Target, a bacterial MaoC-like domain-containing protein: MDLKVGQKATCSNTLTFDNVKTYAETTGDYNPLHFDENFAAKTKFEDLVVKGGLASEILNALVAMDMPGSGTVFMSQDLKFIAPMFIGDTTSAEAEVVEVHATKPVTKLKMAITRQMEETVVEGEAWCYTFTPEE

Starting design, a 78-residue minibinder: SQAEIDKRVAKRSMKLARRSVRKILRLKEKGGSPEELGKLFQEFMAELAKLLAKYPKFAKKYGGKIQRMVGDVAEVAQ

Predicted complex (target, then binder):
């Protein structure tokens, strides 16, 4: 692995009805906070909230598909959900290398998701292990 | 305070953007034409312009972030 402290990756996503529907079909989580406009409208969010688990999966995809790249899994992650995400939000996910292990393919990442106007919705850290295929 | 006003205007701006994105995506699902998608984008721009006209200090201070947000909505409308 050829990673350096300060190395970054980003991706942008627009959150769609289909994203939330597919996630619910996979998990069985049909929480009315995410699906019932009348229920959600009566909460302090006032609108349908995108499940925090989907935010975690956006970060998983960033680290596996970009940096550190293929074969990367989270060993652990510690995320704070700072603000809600809503259907129709455009988000930017970022990961930054903050530590590289001397001998193992282990990396510590600082991560965040922002929405429009650069408002932070998720922030946190993760430890990653990167498996490489044998030749 | 101006900081509190800026927070509220930013929140309103983000609401306009995401609601417009929702409309555009639903219209795309129904096979909406580029002209129809463009009309929804123009409606977003008109509502955003009305908001920013009321808050010129906000518009000046946050112009870069606003332009990026507008660009994101425009891309969805394509």
């Amino acid at each position: 692995m050829d990673l350096k402290v300060g190395q970054k990756a980003t991706c942008s996503n627009t959150l769609t009805f289909d994203n939330v529907k597919t996630y619910a079909e996979t998990t069985g989580d049909y929480n009315p906070l995410h699906f019932d406009e009348n229920f959600a409208a009566k909460t302090k969010f006032e609108d349908l909230v995108v499940k925090g688990g989907l935010a975690s999966e956006i970060l998983n995809a960033l680290v596996a598909m970009d940096m550190p790249g293929s074969g990367t899994v989270f060993m652990s992650q510690d995320l704070k959900f700072i603000a809600p995400m809503f259907i129709g939000d455009t988000t930017s996910a970022e990961a930054e290398v903050v530590e590289v292990h001397a001998t193992k393919p282990v990396t510590k990442l600082k991560m965040a998701i922002t929405r429009q106007m650069e408002e932070t919705v998720v922030e946190g850290e993760a430890w990653c292990y990167t498996f490489t295929p044998e030749e | 305070s101006q900081a509190e006003i800026d927070k509220r205007v930013a929140k309103r701006s983000m609401k306009l953007a995401r609601r417009s994105v929702r409309k555009i995506l639903r219209l795309k699902e129904k096979g909406g034409s580029p002209e129809e998608l463009g009309k929804l984008f123009q409606e977003f721009m008109a509502e955003l312009a009305k908001l920013l006209a009321k808050y010129p200090k906000f518009a000046k201070k946050y112009g870069g972030k606003i332009q990026r947000m507008v660009g994101d909505v425009a891309e969805v409308a394509q």

The site on the target spans strands and loops, with helical residues such as Phe17 and Glu37 at one edge. The binder's helix 1 runs across target Phe17, the acidic pair Glu46 and Asp47, and the stretch from Phe86 to Asp89. Helix 3 lies against target Gln116, Met117 and Glu118. Every structure and every change in binding here is a computational prediction, unconfirmed by measurement.

Round 1 is R22Q. Under this edit, predicted affinity for the target goes up. Binder Arg22, in helix 1, rests against target Phe17 and Ile87, hydrogen-bonds to the Ile87 backbone and forms a salt bridge with Asp47. Glutamine keeps these partners, now meeting Asp47 through a hydrogen bond. Binder Arg19 also gains a hydrogen bond to the target's Glu46 backbone, and binder Leu25 reaches target Phe17, so the shorter side chain may let the helix settle better. R22Q joins the parent sequence, the best design so far.

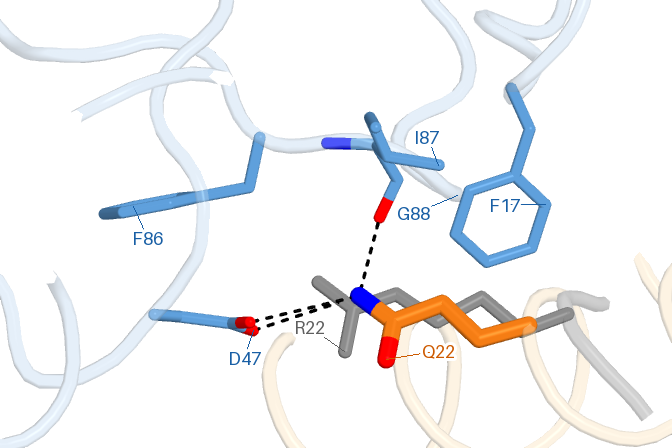
R22Q, with the old side chain in gray, the new one in orange, and target residues including Phe17, Asp47 and Ile87 in blue. Dashes in these pictures mark polar contacts in a single prediction; the discussion ignores those that don't recur across predictions.

Round 2 is R18E/E29A, both in helix 1. I'd call this pair a big loser for predicted binding, and no reliable bound structure emerges. In the parent sequence, binder Arg18 lies over target Phe86, Gly88 and Asp89 and pairs with Asp47, while binder Glu29 sits near the like-charged target Asp18. Putting glutamate between Asp47 and Asp89 looks the likelier problem, though the edits aren't separated.

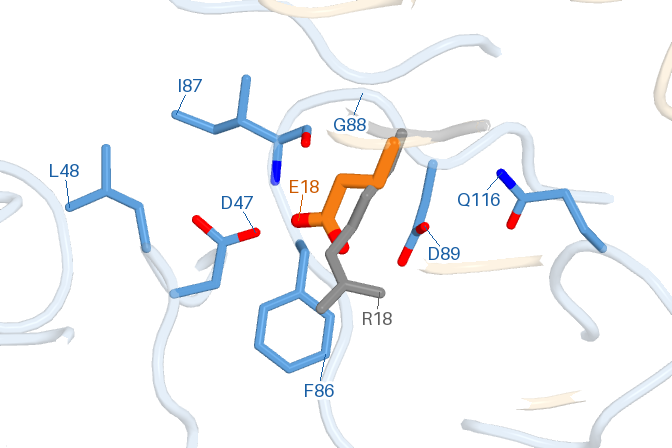
R18E laid onto the earlier design's pose, near target Asp47, Phe86 and Asp89.

Round 3 is K65Y, in helix 3. For binding to the target, it is predicted to be very harmful. Binder Lys65 runs along target Met117 and Glu118 and ends in a salt bridge with Glu118. The tyrosine variant has no dependable placement, perhaps because a rigid, neutral ring can't replace a flexible chain with a charged tip.

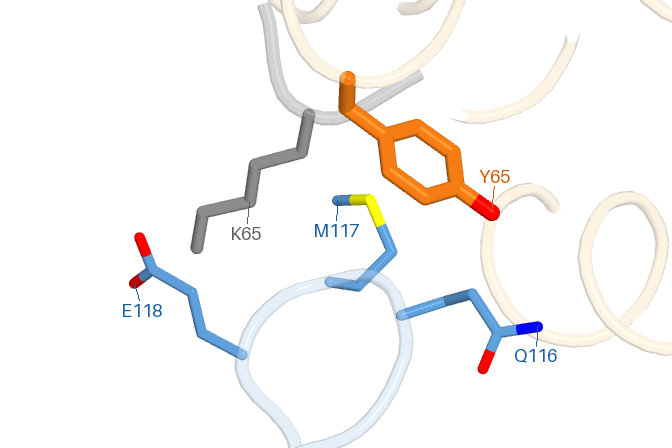
K65Y beside target Gln116, Met117 and Glu118.

Round 4 is Q22M/R68K. With this variant, binding is expected to stay level with the parent sequence, which I therefore keep. Binder Met22 touches target Ile87 and Gly88 but gives up glutamine's hydrogen bonds and its contact with Phe17. In helix 3, Lys68 doesn't hold the salt bridge that Arg68 makes with target Glu118. Binder Lys11 also loses its pairing with target Glu119. These polar contacts seem dispensable, unless the changes offset one another.

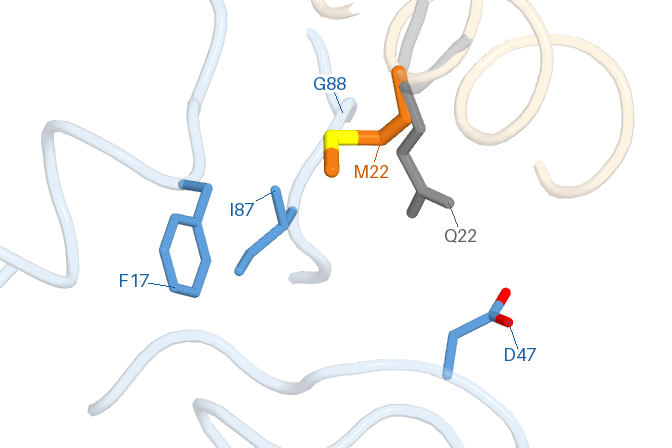
Q22M near target Phe17, Asp47, Ile87 and Gly88.

Round 5 is V21F, in helix 1. Under it, computed affinity drops sharply. Binder Val21 sits directly on target Gly88, and with phenylalanine there the complex can't be modelled convincingly. Glycine has no side chain, so a partner can come right up to its backbone. My guess is that a phenyl ring is too bulky for that close approach.

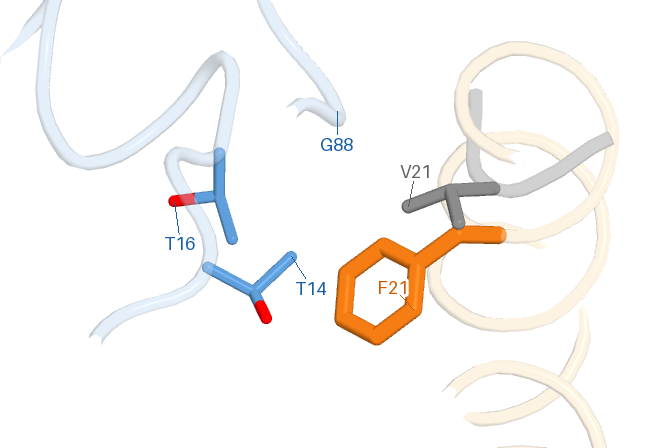
V21F next to target Thr14, Thr16 and Gly88.

Round 6 is L25N, also in helix 1. I'd call it a loser for modelled binding. Binder Leu25 covers target Thr16 and Phe17, whereas asparagine only grazes Thr16. Nearby, binder Gln22 loses Phe17, and binder Lys15 and Arg19 lose their links to target Glu46. A small polar amide is probably a poor cover for this hydrophobic spot.

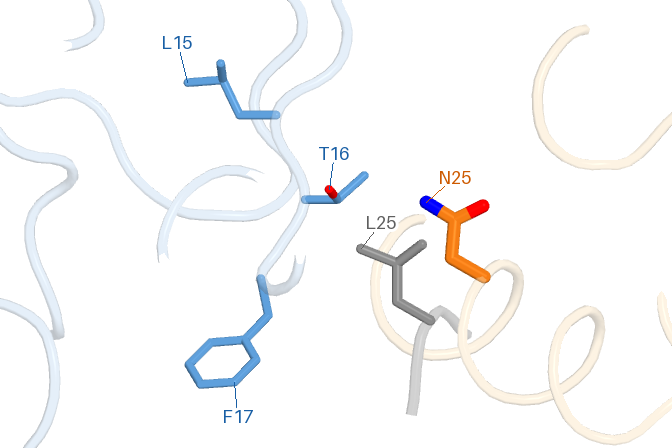
L25N with target Leu15, Thr16 and Phe17.

Round 7 is M69F, in helix 3. For binding to the target, it is predicted to be inconsequential, and it isn't kept. Phenylalanine leans on target Gln116 and Met117 just as methionine does. Binder Asp72 gains a hydrogen bond to target Thr90, while binder Lys11 parts from target Arg115 and Glu119. Either large hydrophobic side chain appears to suit this position.

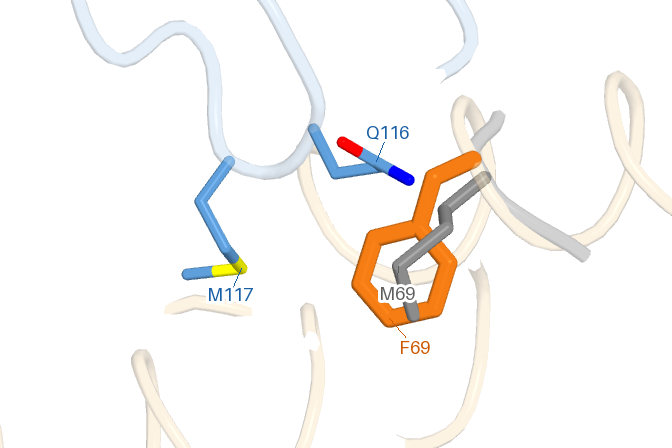
M69F alongside target Gln116 and Met117.

Round 8 is M14L, in helix 1. Here binding is expected to fall far below that of the parent sequence. Binder Met14 spans target Arg115, Gln116, Met117 and Glu119, and leucine no longer reaches Glu119. Binder Lys11 also loses its salt bridge to that glutamate, and binder Arg18 comes off target Asp89. Both side chains are hydrophobic, so I suspect shape, though these modest changes don't fully explain so large a drop.

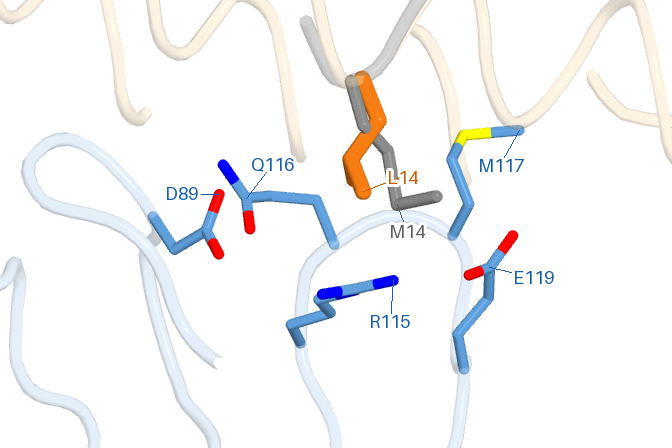
M14L among target Arg115, Gln116, Met117 and Glu119.

Round 9 is V21N. Under this edit, predicted affinity rises. Like valine, binder Asn21 fits against target Gly88, but it also hydrogen-bonds to that residue's backbone. A compact amide seems well matched to exposed main chain, offering a polar partner without the bulk of phenylalanine. V21N goes into the parent sequence.

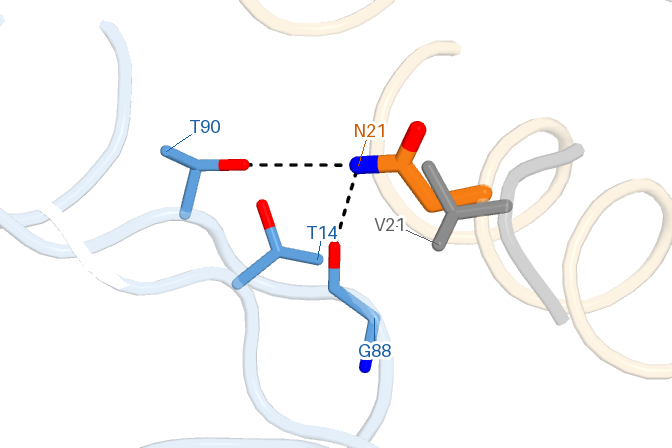
V21N near target Thr14, Gly88 and Thr90.

Round 10 is R68Q. I'd call it neutral for predicted binding, and Arg68 stays. The binder's salt bridge to target Glu118 disappears, and glutamine finds no lasting partner. Together with the lysine in round 4, this suggests that the bridge from position 68 contributes little.

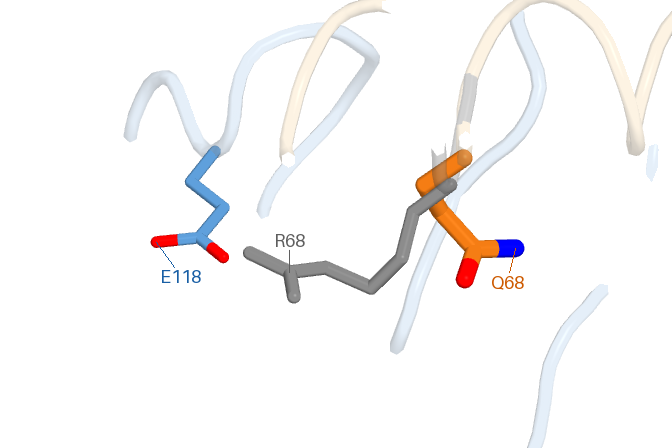
R68Q and target Glu118.

Round 11 is R68Y. For binding to the target, it is computed to be severely harmful, and the variant has no trustworthy bound arrangement. Losing the salt bridge to target Glu118 can hardly be the cause, since glutamine loses it too. The position may accept flexible polar chains but not an aromatic ring, though there are no modelled contacts to confirm that.

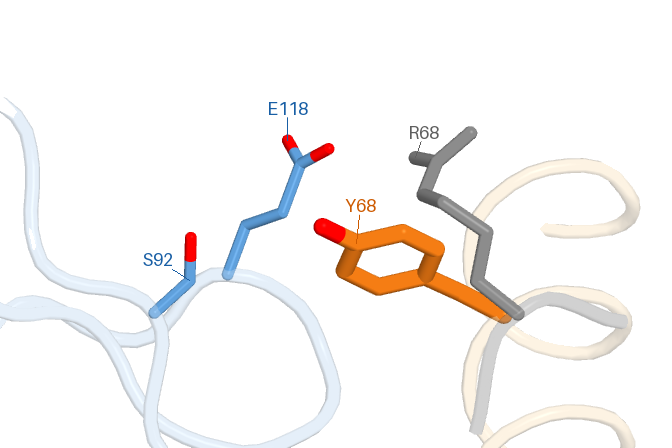
R68Y near target Ser92 and Glu118.

Round 12 is K15H/E29I, both in helix 1. With this pair, binding is expected to decrease greatly relative to the parent sequence. Binder Lys15 only brushes target Glu46 beforehand, Glu29 sits near target Asp18, and neither replacement engages the target. Binder Gln22 and Leu25 also come off target Phe17, and binder Arg19 off target Asp47, which hints at a shifted helix. I can't assign blame, but removing the like charge at position 29 has again failed to rescue a double edit.

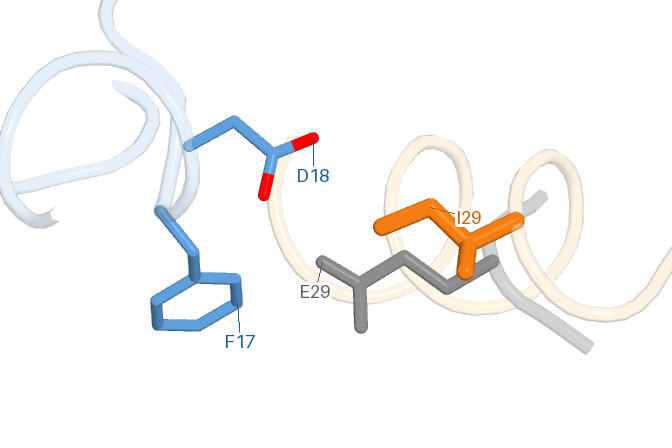
E29I near target Phe17 and Asp18.

Round 13 is Q22M alone. Under it, modelled affinity holds steady, and Gln22 stays. Methionine keeps only the contact with target Ile87, giving up Phe17 and the hydrogen bonds to Asp47 and the Ile87 backbone. Binder Leu25 also slips off target Thr16 and Phe17. The contacts don't explain why this costs so little, but glutamine's hydrogen bonds look optional, and a neutral, unbranched chain may be what counts.

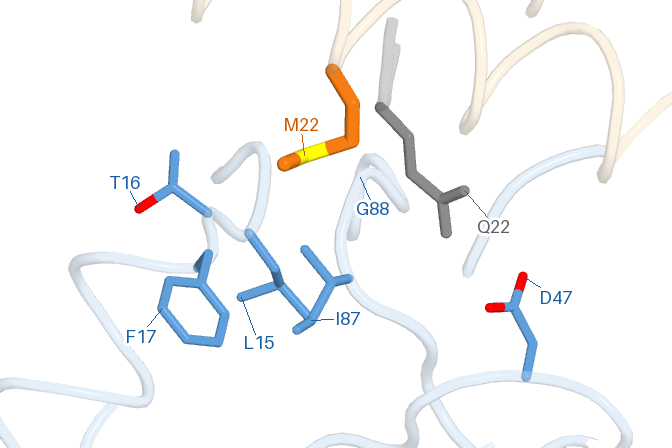
Q22M with target Thr16, Phe17, Asp47 and Ile87.

Round 14 is N21H/R26N, both in helix 1. I'd call it a heavy loser for predicted binding. Binder His21 keeps the hydrogen bond to the target's Gly88 backbone, adds one to Thr90 and touches Thr14. Binder Asn26, however, drops arginine's contact with target Phe17 and its salt bridge with Glu37. Binder Met14, Arg19 and Gln22 lose contacts too. Either edit could be responsible, and added local contacts evidently don't guarantee a better design.

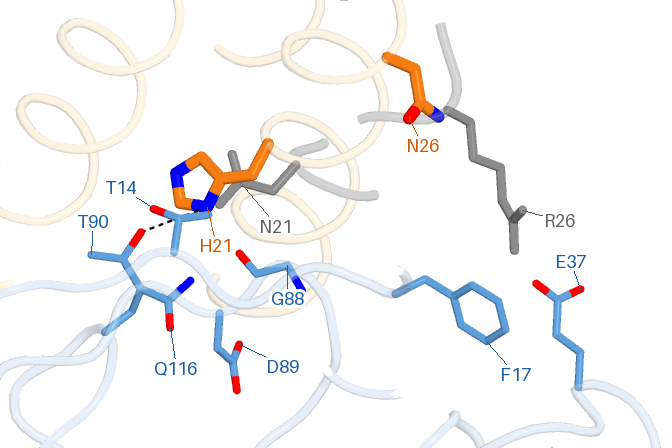
N21H/R26N with target Thr14, Phe17, Glu37, Gly88 and Thr90.

Round 15 is A17H/I66K. For binding to the target, the pair is predicted to be highly damaging, leaving no credible complex. Binder Ala17, in helix 1, just skims target Gln116, and binder Ile66, in helix 3, presses against target Met117. Histidine might crowd the first spot, or lysine might bury a charge in the second. This variant can't distinguish the two.

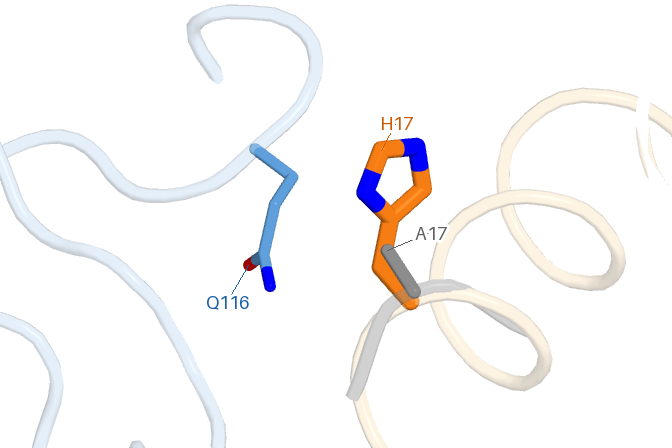
A17H laid onto the earlier design's pose, beside target Gln116.

Round 16 is A74E, in helix 3. Binding of this variant is expected to match the parent sequence, so it isn't adopted. Neither alanine nor glutamate makes a persistent contact with the target, which is presumably why the added charge goes unnoticed.

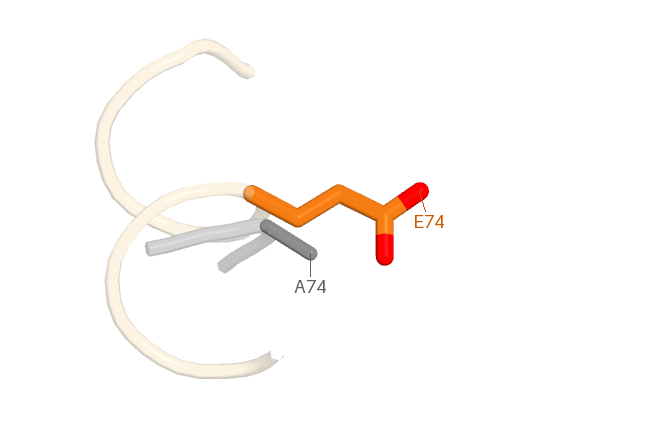
A74E, with no target residue close enough to draw.

Round 17 is A10K/M14I, both in helix 1. Under these edits, predicted affinity goes up. Binder Ala10 scarcely reaches target Met117, while Lys10 lies against it, probably using the hydrocarbon part of its chain. Binder Ile14 gives up target Arg115 but keeps Gln116, Met117 and Glu119, the last being the contact that leucine loses. The gain could come from either edit or both, and the pair enters the parent sequence.

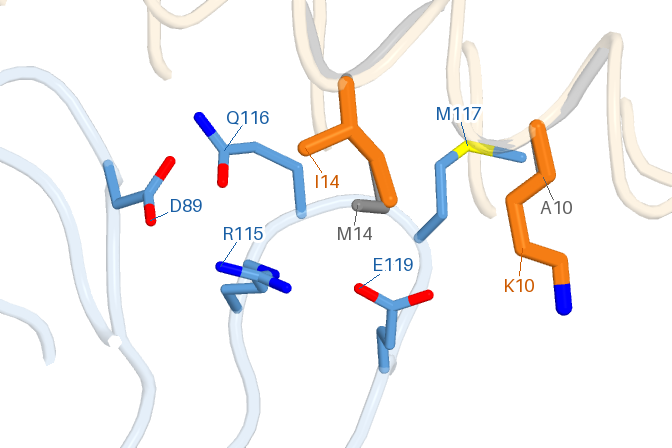
A10K/M14I near target Arg115, Gln116, Met117 and Glu119.

Round 18 is R26Y. I'd call it neutral for computed binding, and the parent sequence keeps Arg26. Tyrosine holds neither arginine's contact with target Phe17 nor its salt bridge with Glu37. Binder Gln22 loses its hydrogen bond to target Asp47, while binder Asn21 picks up target Thr14. Arg26's contacts therefore seem expendable. That casts some suspicion on His21 in round 14, although Asn26 could have drawbacks of its own.

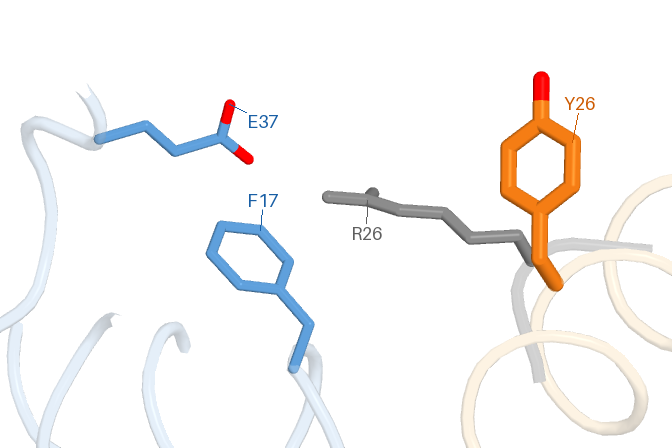
R26Y near target Phe17 and Glu37.

Round 19 is Q22W. For binding to the target, it is predicted to be harmful. Binder Trp22 stays on target Ile87 and reaches Glu37 and Leu48, but loses Phe17 and glutamine's hydrogen bonds. Methionine loses those as well at no apparent cost, so the bulk and rigidity of the indole ring are the likelier explanation.

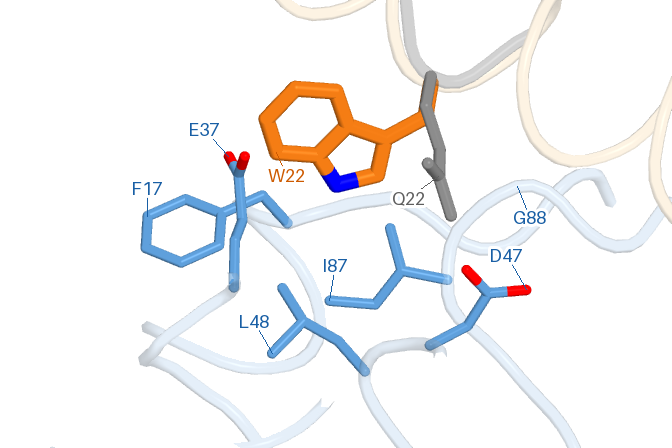
Q22W among target Phe17, Glu37, Asp47, Leu48 and Ile87.

The best design overall is the one from round 17, carrying A10K/M14I/V21N/R22Q. It is predicted to bind far better than the starting design, and its interface is modelled with confidence.

Final sequence: SQAEIDKRVKKRSIKLARRSNQKILRLKEKGGSPEELGKLFQEFMAELAKLLAKYPKFAKKYGGKIQRMVGDVAEVAQ

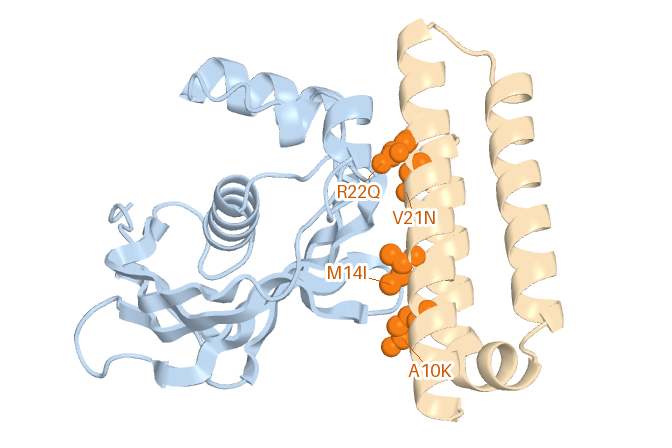
The whole final complex, with the target in pale blue, the binder in pale orange and the side chains that differ from the start as orange spheres.

So what does this target want? The predictions favor nonpolar cover around its Met117, supplied by binder Ile14, Phe58, Tyr62, Ile66 and Met69 and the long chains of Lys10 and Lys65. Position 69 takes methionine or phenylalanine. Position 14 is fussier: methionine serves, as does isoleucine alongside Lys10, but leucine alone does badly. At 65, lysine paired with target Glu118 is strongly preferred to tyrosine.

Along the target's Ile87 and Gly88, the predictions favor a compact side chain at binder position 21 that can hydrogen-bond to backbone, with asparagine the best tried. Position 22 does best with a neutral, flexible chain, either glutamine or methionine. I'd keep hydrophobic Leu25 over target Thr16 and Phe17, and positive Arg18 by target Asp89, though the latter is only tested in a double edit.

The salt bridges from binder positions 26 and 68 look optional, and position 74 tolerates a charge. The edits to avoid, going by the predictions, are phenylalanine at 21, tryptophan at 22, asparagine at 25, leucine at 14 and tyrosine at 65 or 68. The pairs R18E/E29A, K15H/E29I, N21H/R26N and A17H/I66K are also strongly disfavored, though the responsible edit in each remains uncertain.